Researcher: What surface does this nanobody cover on its target, a bacterial DUF3368 domain-containing protein?

The target is MIVISNTGPLVALAKLDRMDLLNQLVPDGVFIPHIIQRELWAKSSFESAALEAALDGFIQVRSKPETVPVAVELATMYLDEGEKQVVRLAASLDEPLFVLLDDNAGRKAAQKLDLAITGTAGLLVSAKKQGLIPAVIPLLEALRTHGYWLSDELVEHVRRLVKE

The starting nanobody is QVQLVESGGGLVQPGGSLRLSCVDSRSNISKYVLNWYRQAPGKERELVAALQLLGRAFYADSVKGRFTISRDNAKNTVYLQMRDLKPEDTAVYYCNLIPYGFTTPTPWGQGTQVTVSS

Predicted complex (target, then binder):
């Protein structure tokens, strides 16, 4: 399976210094539309070396579709441009994929289109289940320290799921 | 704790049909992405078909138009309907499930053997 990713989850993994998890979990490829590549380059900072290496390596750019079916247009019309292009690109592909999204609006649009989704927390849970990390909760708390808004409800749900 | 059981394989002539089944006695498959894989002798396991929650399906190019993946949530069963079978379809067939929102599949079962020969 391949991944079509939004900006947020990639920045989260870069801040954790764990971009390696994405490459290990998704060996078939990670793809982004051009707008997401531009957003990631605009966020260049001290964590950018790992992100730049990934953008020069295993993360590839794909063109968004020029046209989409009416159902895809309607499901995505109120999304921001980044999420809109991510979901529209994913919906245009005839191959097994996950859409990597954290925002509720983008996730709801992907669900309406019957796209498989995951987020940063779901990716970390999968990493633990594959033995790539010893625990998920410390990484979620580290994300909060980096300014990510993670609800107590989400963290407690994950804690119960992974038995930490 | 999840234990998948594949069945419905057998010996069939070229052009024949089979329906494979995959049952999970403990999981509610309505919340899973469903996959069928196959492994021919001396080859790597390959994805044959995948099914999303609302019916979006994907097929390998080698089986498009001949195979159909489906689910029966009431029977908690995954199906692979195979038509116009060819000798190159000879393999052990495996199913797996991926919980929606995650990327890690269930462990492999024993699989079911499909043999297509005259």

Modeller: The binder's CDR2 and nearby framework lie over the target's loops around D94 to P96 and D114. CDR3 reaches across the target's strand residue F98 to the helix carrying S126. Numbering is sequential along each chain, with no antibody scheme. Every structure and binding effect here is a computed prediction, not a measurement.

Researcher: The first trial swaps binder L to M at position 54, I to V at 98 and G to F at 101. Does it bind more tightly than the incumbent, our best design so far?

Modeller: No, predicted binding is weaker. Binder M54 keeps leucine's contacts with target D114, and V98 adds target M1. Binder F101 reaches target L161 but loses glycine's backbone hydrogen bond to I117, while binder Y100 loses its bond to target L115. Crowding in CDR3 is plausible, but no swap is isolated. The start remains the incumbent.

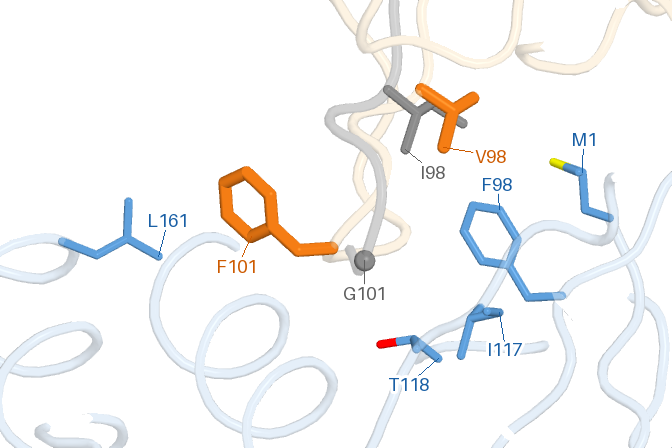
Binder G101F and I98V near target M1, F98, I117 and L161, with old side chains gray, new ones orange and target residues blue. In every panel, a dashed line is a polar contact in that particular model; the text counts only contacts that most of the models share.

Researcher: Would F to N at position 58 hurt the binder's grip?

Modeller: Yes, it is predicted to weaken it greatly. This CDR2 ring rests against target D94, E95 and P96, and with asparagine no reliable placement emerges. A small polar group probably cannot replace that broad face.

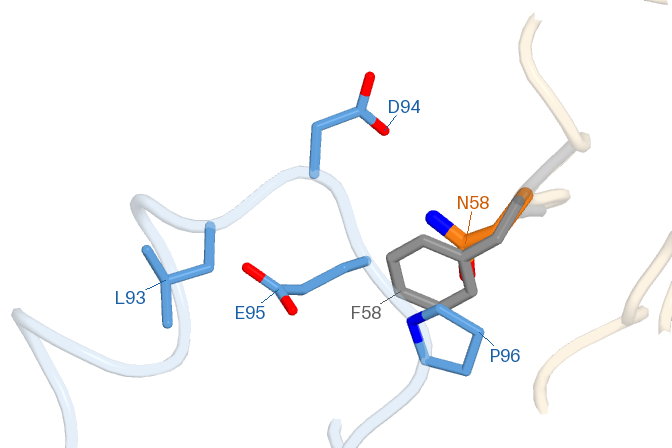
Binder F58N, overlaid on the incumbent's pose, beside target D94, E95 and P96.

Researcher: Does V to L at position 33, in CDR1, make a stronger binder?

Modeller: Yes, stronger in the prediction. Valine only grazes target M1 and A116, whereas leucine settles against target F98 and A116. Its extra reach seems to fill a hydrophobic gap. This becomes the incumbent.

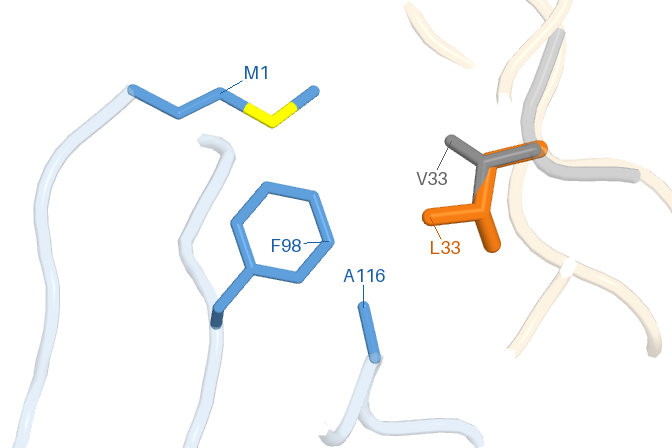
Binder V33L with target M1, F98 and A116.

Researcher: True or false: combining L to F at position 53, A to D at 57 and G to M at 101 loosens binding.

Modeller: True, predicted binding is far weaker, with no dependable pose. In the incumbent, the backbones of binder L53 and G101 hydrogen-bond to target D114 and T118 respectively, while binder A57 has no consistent contact. Added bulk or charge could be responsible, but the swaps cannot be separated.

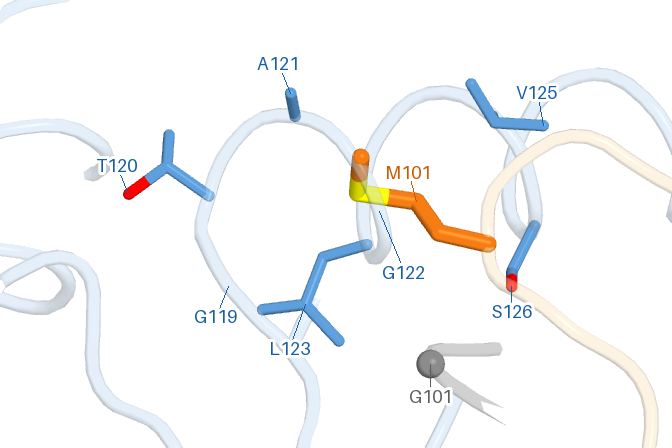
Binder G101M, overlaid on the incumbent's pose, near target G119 to L123, V125 and S126.

Researcher: With A to F at position 50, does the binder hold more tightly than the incumbent?

Modeller: Yes, it is modelled as tighter. This CDR2 alanine just brushes target P96. The ring contacts target M1, P96 and A116, and binder L47 now meets M1 too, suggesting a more continuous nonpolar patch. F50 joins L33 in the incumbent.

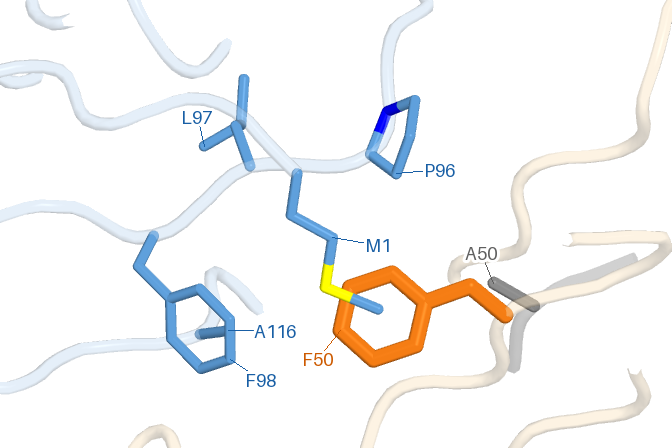
Binder A50F among target M1, P96, F98 and A116.

Researcher: On this background, would F to N at position 58 hurt the grip?

Modeller: Yes, the predicted loss is again large. The ring's contacts with target D94 to P96 give way to no credible pose, so binder F50 apparently cannot compensate.

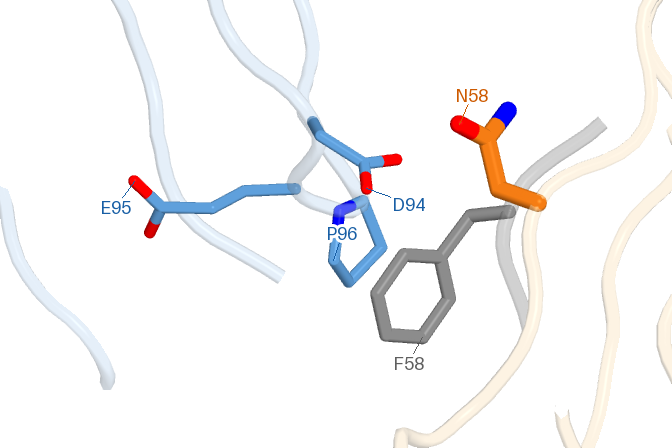
Binder F58N, overlaid on the incumbent's pose, next to target D94, E95 and P96.

Researcher: Does L to P at position 33 make a stronger binder?

Modeller: No, it is predicted to be far weaker. Leucine spans target F98 and A116, while the proline variant cannot be placed with confidence. Proline is shorter and has no backbone NH, so it may disturb both the packing and the binder's own shape.

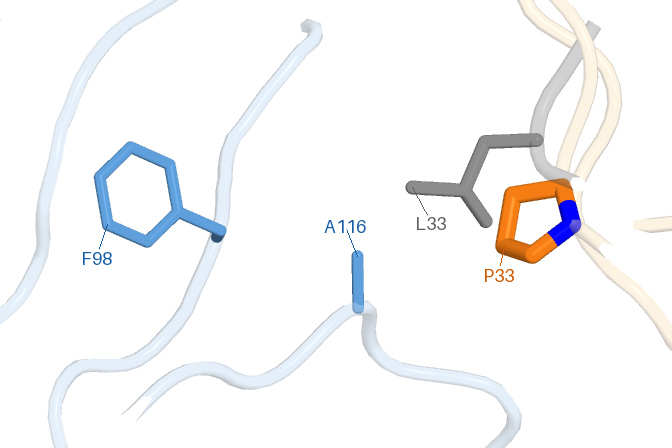
Binder L33P with target F98 and A116.

Researcher: True or false: F to V at position 58 binds less tightly than the incumbent.

Modeller: True, much less tightly by prediction. Valine still touches target E95 and P96 but loses D94. Together with asparagine, this suggests that the site needs a large, flat side chain and that being hydrophobic is not enough.

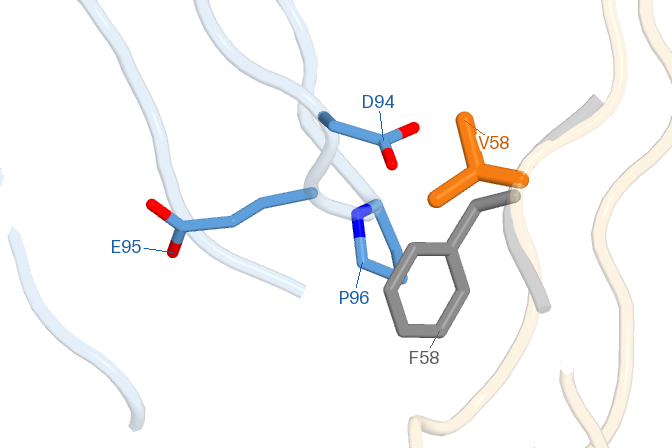
Binder F58V beside target D94, E95 and P96.

Researcher: Does F to V at position 102, in CDR3, tighten binding?

Modeller: No, computed binding is essentially unchanged. Valine keeps target G122 and V125 but gives up L161, and binder G101 loses its bond to target I117. Neither contact appears essential. The incumbent keeps F102.

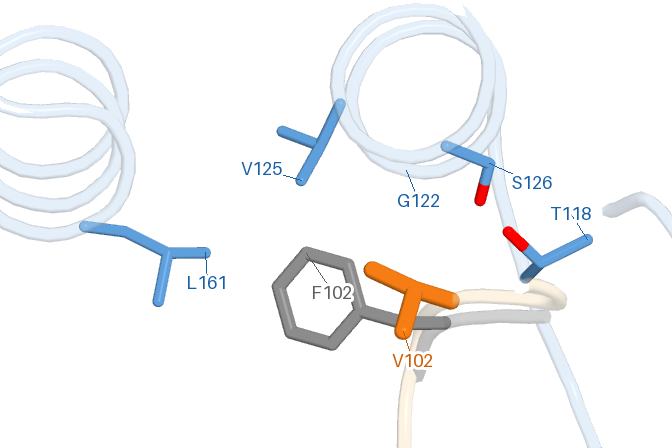
Binder F102V near target G122, V125 and L161.

Researcher: Would G to Q at position 101 hurt the grip?

Modeller: Yes, it is expected to weaken it sharply. The backbone bond to target T118 survives and the one to target I117 goes. That bond also vanishes harmlessly in the previous trial, so it is an incomplete explanation. Every variant with a side chain here fares worse, suggesting a need for glycine's compactness or flexibility.

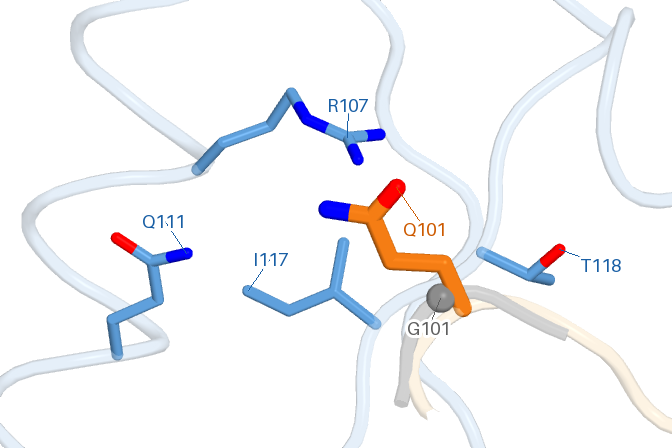
Binder G101Q near target Q111, I117 and T118.

Researcher: Does T to L at position 103 make a stronger binder?

Modeller: No, it is predicted to bind about as well. Leucine keeps contact with target F98 and T118 and the backbone bond to target S126, losing only threonine's side-chain bond to S126. The hydroxyl seems dispensable, but the incumbent stands.

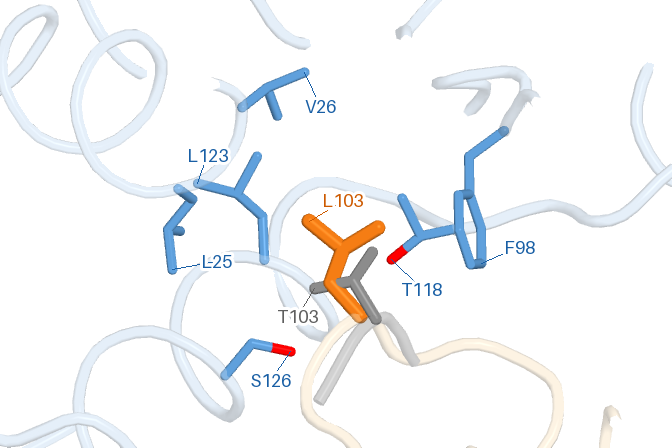
Binder T103L among target L25, F98, T118 and S126.

Researcher: True or false: G to S at position 55 binds less tightly.

Modeller: True, and the predicted drop is large. The backbone bond to target D114 persists, and the small contact shifts elsewhere do not explain the result. This CDR2 turn may need backbone angles that glycine adopts most easily.

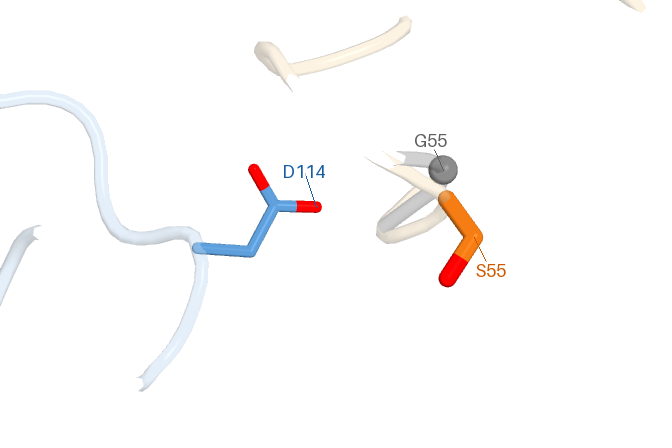
Binder G55S beside target D114.

Researcher: Does F to Y at position 50 bind more tightly than the incumbent?

Modeller: No, modelled binding is far weaker. Tyrosine keeps target P96 but loses M1 and A116, and binder L47 also parts from M1. The added hydroxyl probably fits poorly in this nonpolar patch and displaces the ring.

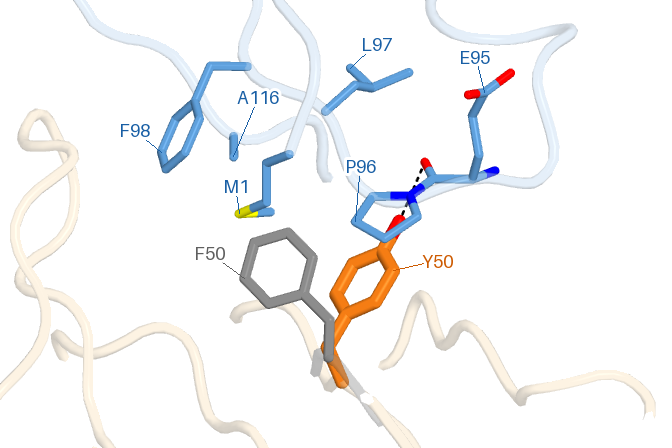
Binder F50Y among target M1, P96, F98 and A116.

Researcher: Would F to L at position 102, T to I at 103 and T to V at 104, taken together, hurt the grip?

Modeller: No, they are predicted to improve it. Binder L102 keeps target G122 and V125 and exchanges L161 for K129. Binder I103 adds target L25 and L123 while keeping its backbone bond to S126. Binder V104 gives up a hydrogen bond to target S126 and lies against S126, K129 and Q130. Wider nonpolar contact seems to outweigh the lost hydroxyls, though no single swap can take the credit. All three enter the incumbent.

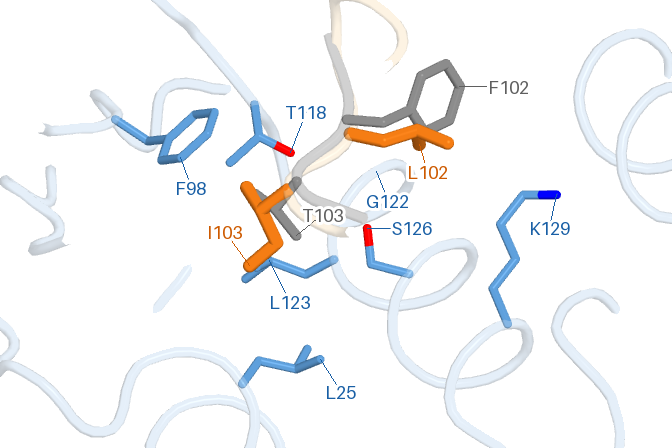
Binder F102L and T103I near target L25, F98, G122, L123, S126 and K129.

Researcher: Does L back to V at position 33 make a stronger binder?

Modeller: No, a weaker one in the prediction. Valine loses target F98 and only skims A116, which supports the idea that leucine's reach matters.

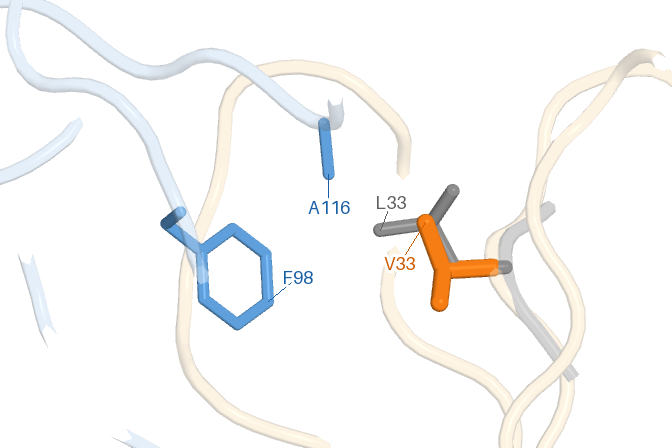
Binder L33V with target F98 and A116.

Researcher: True or false: L to W at position 102 binds less tightly.

Modeller: True, predicted binding is weaker. Tryptophan keeps target G122 and V125 and trades K129 for L161. Phenylalanine and valine perform alike here earlier, so extra size seems to offer nothing, and tryptophan may be too bulky.

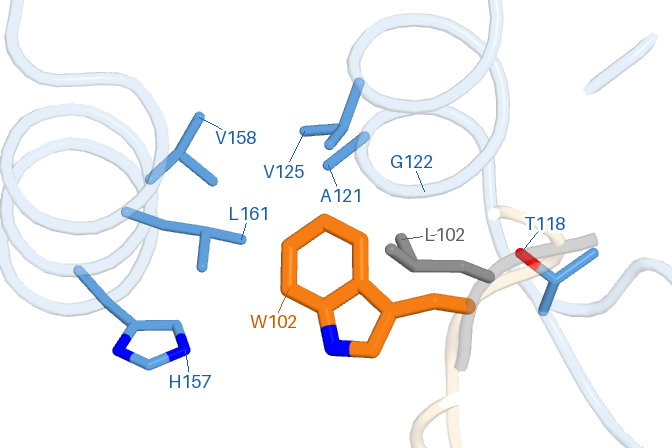
Binder L102W near target G122, V125 and L161.

Researcher: Which design is best overall?

Modeller: The incumbent carrying L33, F50, L102, I103 and V104. It is predicted to bind far better than the start, with a confidently modelled interface.

Its sequence is QVQLVESGGGLVQPGGSLRLSCVDSRSNISKYLLNWYRQAPGKERELVAFLQLLGRAFYADSVKGRFTISRDNAKNTVYLQMRDLKPEDTAVYYCNLIPYGLIVPTPWGQGTQVTVSS

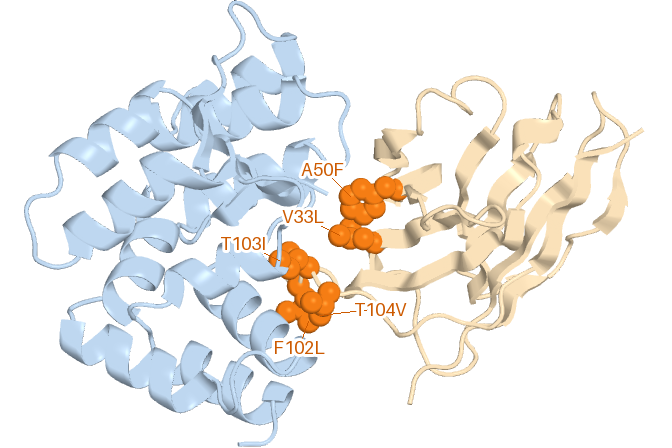
The final complex, with the target pale blue, the binder pale orange and side chains that differ from the start as orange spheres.

Researcher: So what does this target want from a binder?

Modeller: The predictions favor well-fitted nonpolar side chains over target M1, P96, F98 and A116, with leucine at binder position 33 and phenylalanine at 50. They also favor phenylalanine at binder 58, across target D94 to P96, and medium-sized aliphatic residues, as a set, at binder 102 to 104 along the target's S126 helix.

The modelled interface also retains backbone bonds from binder 53 to 56 to target D114, a salt bridge from binder K64 to target D94, and binder Y100 against target I117, though their individual worth is untested. In the binder, the predictions argue against replacing G55 or G101, shrinking F58, or placing valine or proline at 33, tyrosine at 50 or tryptophan at 102.